Q: What surface of the target does the binder cover?

A: A patch made mostly of loops on a DUF371 domain-containing protein from a Candidatus Bathyarchaeota archaeon. It is rich in arginine, with a lysine and a phenylalanine among its other residues. Every structure and binding outcome here is computed rather than measured.

Q: The target sequence is: MRVVEEVTAHGHRNILATNKKTFEITKEPRLTERGDCIVVVAADKSGPSLNETFKRALRNARAKLTVIFRVGNEEEVIQAWGSPNITLSHPTDLVIRKSNFVCRRTLGIKADKTASDFSERMLKELKSSRKILIELIVDSSE

The starting design, a helical minibinder of 64 residues, is: QSEMERRFDELQQMLDNGTADPEDLDDRLERLYNRFEDTISEEEEPAFLSLSQQILRAMAAAAA

Predicted starting complex, target first:
């Protein structure tokens, strides 16, 4: 079974993307104290507004999560996993992390990339004010 | 007792006593985890996962 959700967001000139543990998608229009993990701002969705079928599919230890960022001709693909403990209840922030820690921000765990792993070409696009398209794809054997 | 351990125990106590908003505890535990992630051992990691789960369950109970 495959479930897809889409998020739109924007780049920001102050994005650092230097965090080695996580990356973050936020609805906030500006960088916050968590700034070195933020890769996009002004997202149109957060956890509470994601499709309920997507959230149910993601709440499974065997759920494979693929996150794809697209802007201009650039694409960044991240592979991660779901978890039965994911709540997606933070009002503004979504976090993907390399560890298996889950909090109310957590969208995915055991990620193969963090903010610091985004390519140099993608990072240049994320530092623009351009619109960024983000696909969230959950694949499960169910 | 290290600073990490002291702060962890404070969060556990606040949850057990019911003296804090579970959403605030979730935020505080995430900040603590992020601050000490490089020093948390494989033996210590399960405690963080367990406290997180307890807090998330408390949040779900409050929402019901």
């Amino acid at each position: 079974m495959r479930v897809v959700e889409e998020v739109t967001a924007h780049g920001h000139r102050n994005i650092l993307a230097t965090n080695k543990k996580t990356f973050e998608i936020t609805k906030e229009p500006r960088l916050t104290e968590r700034g070195d993990c933020i890769v996009v701002v002004a997202a149109d969705k957060s956890g509470p507004s994601l499709n309920e079928t997507f959230k149910r599919a993601l709440r499974n230890a065997r759920a494979k999560l693929t996150v794809i960022f697209r802007v201009g001709n650039e694409e960044e693909v991240i592979q991660a996993w779901g978890s039965p403990n994911i709540t997606l209840s933070h009002p503004t922030d979504l976090v993907i992390r390399k560890s298996n820690f889950v909090c109310r921000r957590t969208l995915g765990i055991k990620a193969d990339k963090t903010a610091s792993d985004f390519s140099e070409r993608m990072l240049k696009e994320l530092k623009s004010s351009r619109k960024i398209l983000i696909e969230l794809i959950v694949d499960s054997s169910e | 007792q290290s600073e990490m351990e002291r702060r962890f125990d404070e969060l556990q106590q606040m949850l057990d006593n019911g003296t804090a908003d579970p959403e605030d505890l979730d935020d505080r535990l995430e900040r603590l985890y992020n601050r000490f992630e490089d020093t948390i051992s494989e033996e210590e990691e399960p405690a963080f996962l367990s406290l997180s789960q307890q807090i998330l369950r408390a949040m779900a109970a409050a929402a019901a």

The binder's Ser2 lies in a loop, with no lasting target contact. Would S2T likely compromise the binder's hold?

A: Unlikely; the predicted hold stays about the same. Thr2 makes no lasting contact either, so the starting design stays.

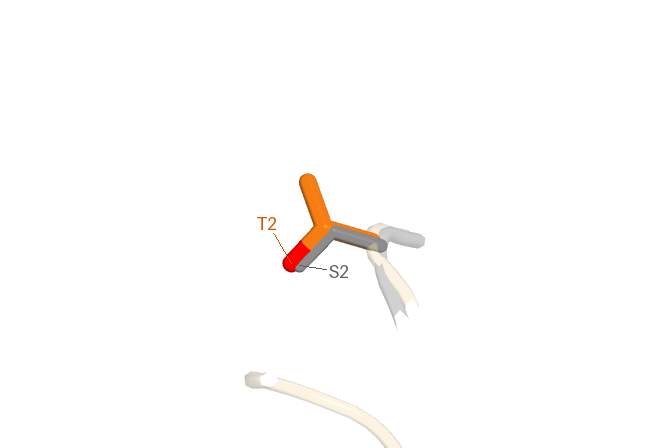
S2T, with no target residue near enough to draw; close-ups show the old side chain in gray, the new in orange and target residues in blue. Only one of the repeated predictions is pictured each time, with dashes for its possible hydrogen bonds; some don't hold up in repeat predictions, and the text doesn't count them.

Q: Glu30, in the binder's second helix, forms salt bridges with the target's Arg34, Arg97 and Arg105 and lies against Phe101 and Cys103. Does E30N make the binder stickier?

A: No, it is predicted to be far less sticky, with no reliable bound arrangement. Asparagine is shorter and neutral, so it probably cannot hold the arginine cluster.

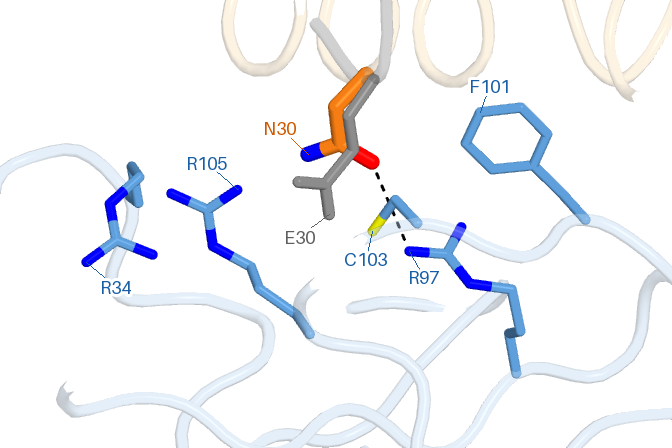
E30N with the target's Arg34, Arg97, Phe101, Cys103 and Arg105.

Q: Does E30L, replacing that same arginine-bound glutamate, improve binding?

A: No, predicted binding is far worse, and its placement is uncertain. Leucine could suit Phe101, but offers the arginines neither charge nor hydrogen bonds.

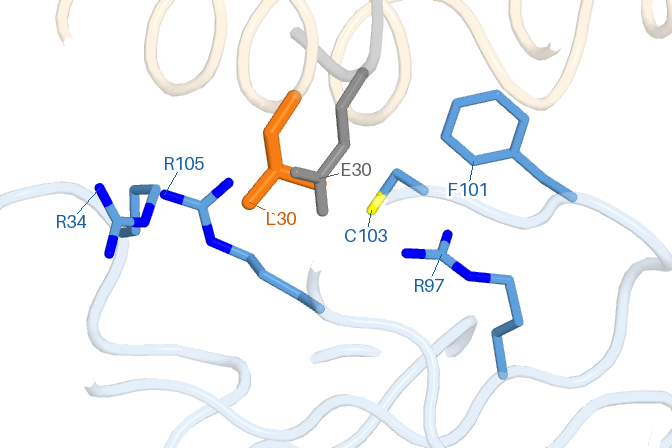
E30L with the target's Arg34, Arg97, Phe101, Cys103 and Arg105.

Q: True or false: E30D, a shorter acid facing those arginines, weakens binding.

A: True, it is predicted to be much weaker. Asp30 keeps Arg97, Arg105 and Cys103 but loses Arg34 and Phe101. The binder's Asp38 also loses the target's Lys21, and its Leu56 loses Thr87. Reach seems to matter as well as charge.

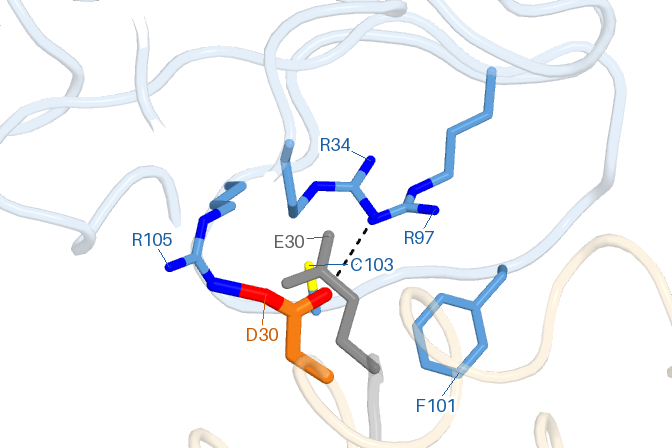
E30D with the target's Arg34, Arg97, Phe101, Cys103 and Arg105.

Q: The binder's Asp26, also in the second helix, touches the target's Cys103 and binds Arg104 through a salt bridge and a hydrogen bond to its backbone. Would D26W likely compromise the hold?

A: Yes, severely in the prediction, which finds no convincing docking. Tryptophan is uncharged and probably too bulky to sit so near the target's backbone.

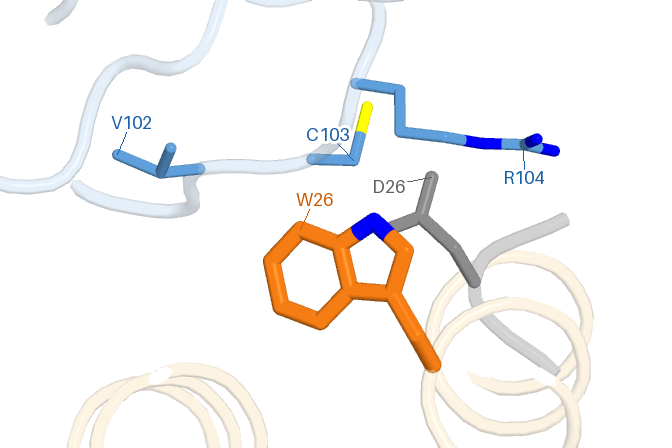
D26W with the target's Val102, Cys103 and Arg104.

Q: One turn along, the binder's Leu29 rests against the target's Phe101. Does L29T make it stickier?

A: Yes, it is predicted to be stickier, and becomes the best design so far. Thr29 still touches Phe101, and the binder's Leu56 now meets the target's Cys103. The smaller side chain may let the helices settle differently.

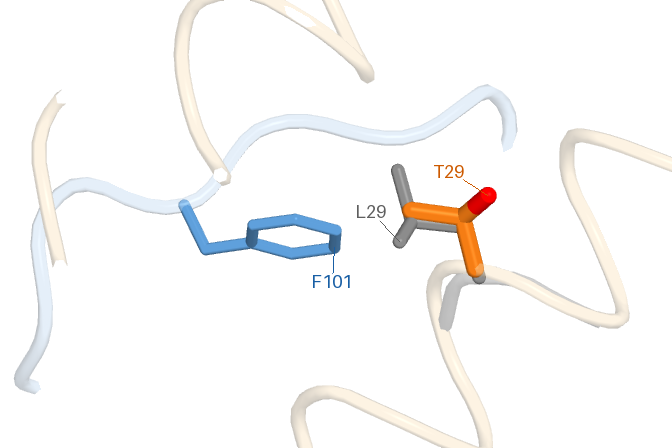
L29T with the target's Phe101.

Q: The binder's Glu37, late in the second helix, lies against the target's Lys21. Does E37Q improve on the best design so far?

A: No, predicted binding is worse. Gln37 still touches Lys21, and the binder's Asp27 gains a salt bridge with the target's Arg105. Glutamine is similar in size, so the loss of negative charge near the lysine is the likely cost.

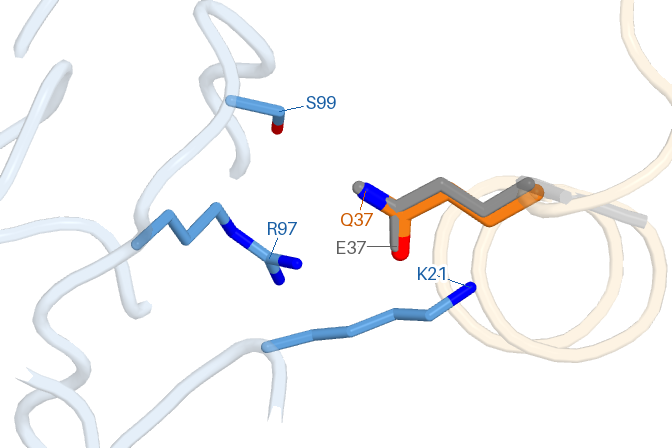
E37Q with the target's Lys21, Arg97 and Ser99.

Q: The binder's Tyr33, in the same helix, hydrogen-bonds to the target's Ser99 and touches Phe101. True or false: Y33F weakens binding.

A: True, and the predicted loss is large. Phe33 touches both residues, and the Asp27 bridge to Arg105 appears again, but the hydrogen bond is gone. The missing hydroxyl probably explains the drop.

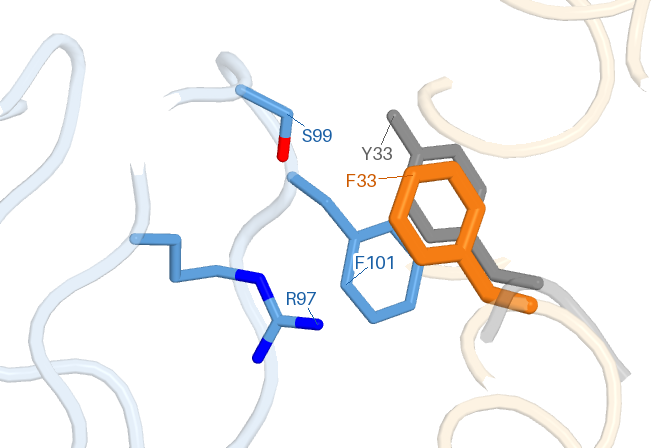
Y33F with the target's Arg97, Ser99 and Phe101.

Q: With Thr29 in place, the binder's Glu30 pairs with the target's Arg97 and Arg105 and touches Phe101 and Cys103. Would E30D likely compromise the hold here?

A: Yes, the predicted hold is far weaker, this time without a dependable bound structure. Aspartate again seems too short.

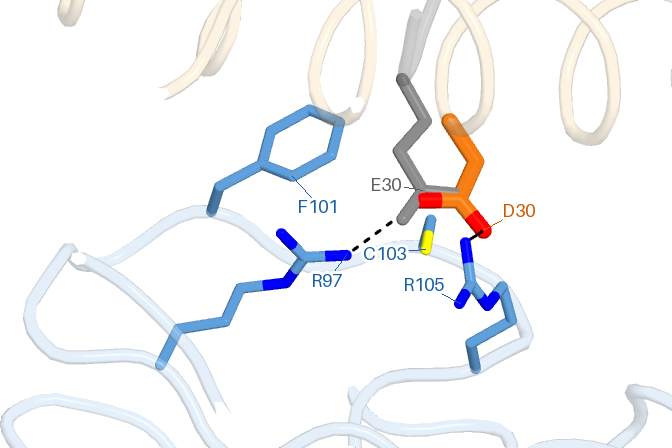
E30D with the target's Arg97, Phe101, Cys103 and Arg105.

Q: Leu49, in the binder's third helix, contacts the target's Asn100 and Phe101. Does L49I make it stickier?

A: No, it is predicted to be about equally sticky, so leucine stays. Ile49 keeps Asn100 but loses Phe101, while the binder's Asp27 pairs with Arg105. An equally large hydrophobic side chain appears to suffice.

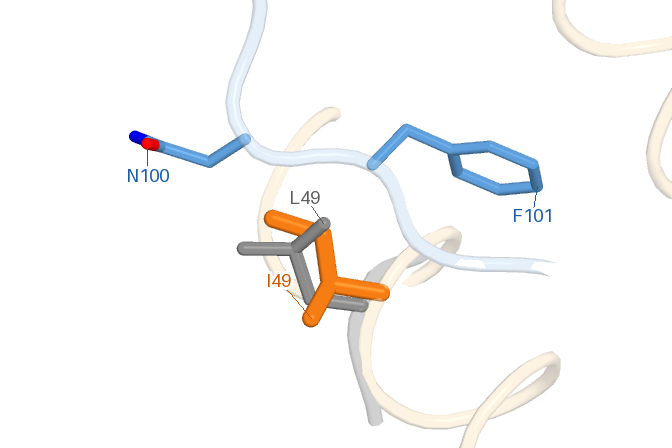
L49I with the target's Asn100 and Phe101.

Q: Back at the binder's Glu30, paired with the target's Arg97 and Arg105, does E30K improve binding?

A: No, predicted binding falls sharply, and no trustworthy complex emerges. Lysine puts positive charge among arginines, which probably repel it.

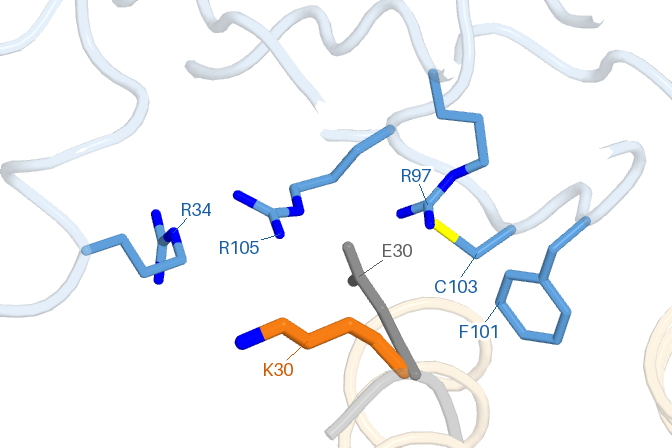
E30K laid onto the earlier design's pose, with the target's Arg34, Arg97, Phe101, Cys103 and Arg105.

Q: True or false: E37K, replacing the binder's glutamate beside the target's Lys21, weakens binding.

A: True, it is predicted to be much weaker. Lys37 only grazes Lys21 and Ser99. Neutralizing this position hurts and reversing its charge hurts more, which suggests an electrostatic role.

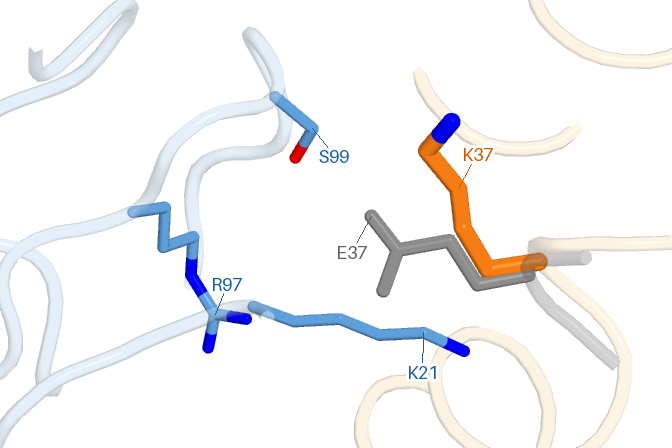
E37K with the target's Lys21, Arg97 and Ser99.

Q: Met59, in the binder's third helix, lies against the target's Arg104. Would M59V likely compromise the hold?

A: Unlikely; the predicted hold tightens, making L29T+M59V the best design so far. Val59 still touches Arg104. The binder's Glu30 regains its salt bridge with the target's Arg34, and Asp27 pairs with Arg105. Compact valine may allow a closer fit, though the Asp27 bridge also occurs in poorer designs and cannot explain the gain alone.

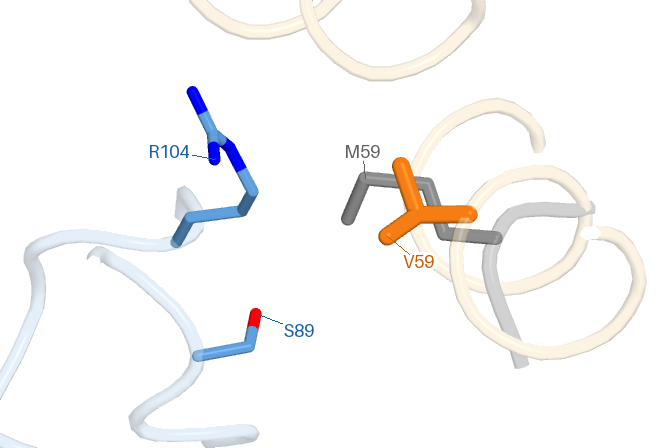
M59V with the target's Ser89 and Arg104.

Q: The binder's Leu49 still touches the target's Asn100 and Phe101. Does L49V make it stickier?

A: No, it is predicted to be less sticky. Val49 has no lasting target contact. With one carbon fewer than leucine or isoleucine, it probably falls short of the loop.

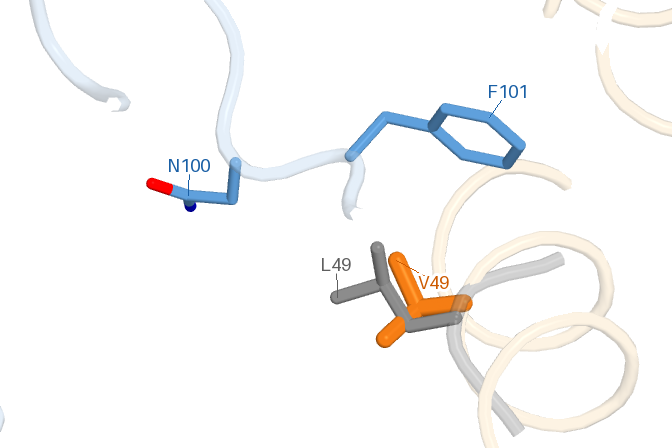
L49V with the target's Asn100 and Phe101.

Q: The binder's Thr29 touches the target's Phe101. Does restoring leucine with T29L improve binding?

A: No, predicted binding stays about the same, so threonine stays. Leu29 also touches Phe101, and the binder's Gln53 gains a hydrogen bond to the target's Asn85. Threonine's earlier advantage is not apparent alongside Val59, and the contacts do not say why.

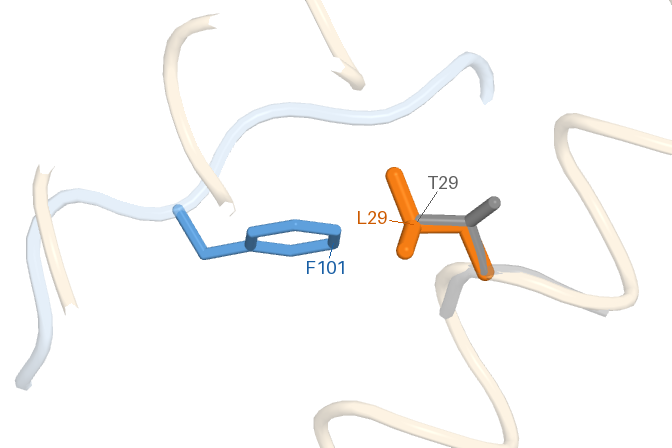
T29L with the target's Phe101.

Q: Asp38, late in the binder's second helix, forms a salt bridge with the target's Lys21. True or false: D38N weakens binding.

A: True, it is predicted to be weaker. Asn38 hydrogen-bonds to Lys21 instead, and the neutral amide probably attracts the lysine less than a carboxylate does.

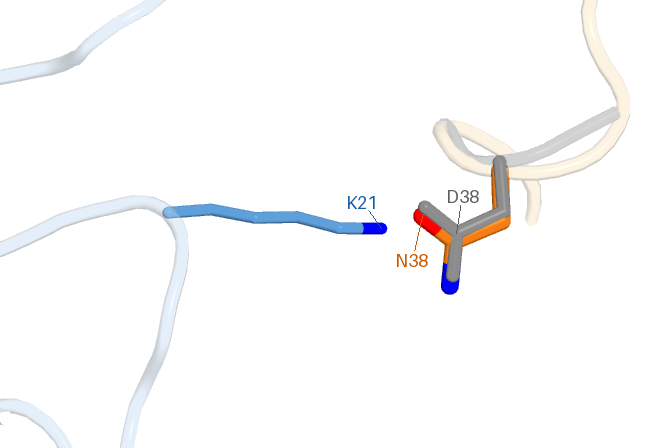
D38N with the target's Lys21.

Q: The binder's Asn34, in the second helix, hydrogen-bonds to the target's Arg97. Would N34H likely compromise the hold?

A: Yes, the predicted hold weakens greatly. His34 loses Arg97 and instead lies against Lys21, with a hydrogen bond involving the backbone. The larger ring probably cannot take the amide's place beside the arginine.

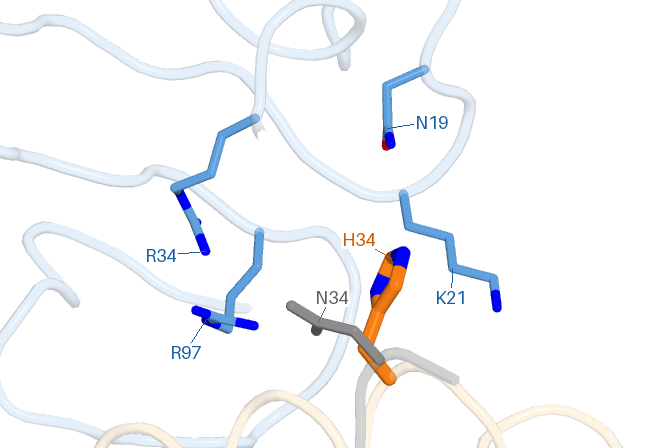
N34H with the target's Asn19, Lys21, Arg34 and Arg97.

Q: Which design is best overall?

A: L29T+M59V, predicted to bind better than the starting design, with a confidently modelled interface. Its sequence is: QSEMERRFDELQQMLDNGTADPEDLDDRTERLYNRFEDTISEEEEPAFLSLSQQILRAVAAAAA

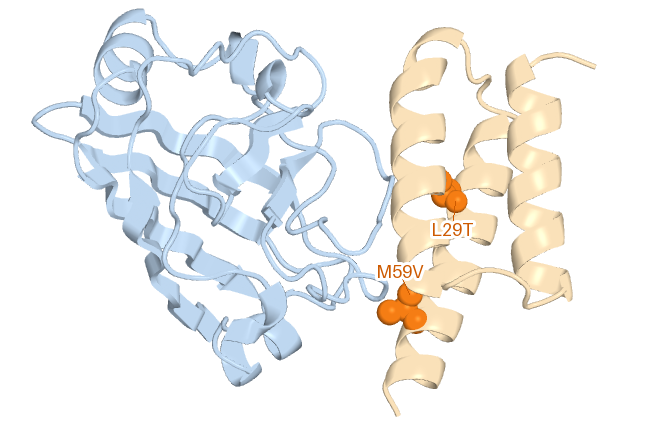
The final complex, with the target in pale blue, the binder in pale orange and the side chains changed by L29T+M59V as orange spheres.

Q: What does this target want from a binder?

A: The predictions favor an acidic second helix facing the target's basic loops. The binder's Glu30 needs both charge and length to reach Arg34, Arg97 and Arg105. Asp26 holds Arg104, accompanied by Glu23 and Asp27, whose contributions are untested. Glu37 and Asp38 do best as acids near Lys21. Tyr33 needs its hydroxyl for Ser99, and Asn34 suits Arg97.

Around the target's Phe101, the predictions favor leucine or isoleucine at binder position 49 and accept threonine or leucine at 29. Beside Arg104, they prefer valine to methionine at 59. They argue against neutralizing or reversing the tested acids, shortening the side chains at 30 or 49, and putting a bulky ring at 26 or 34.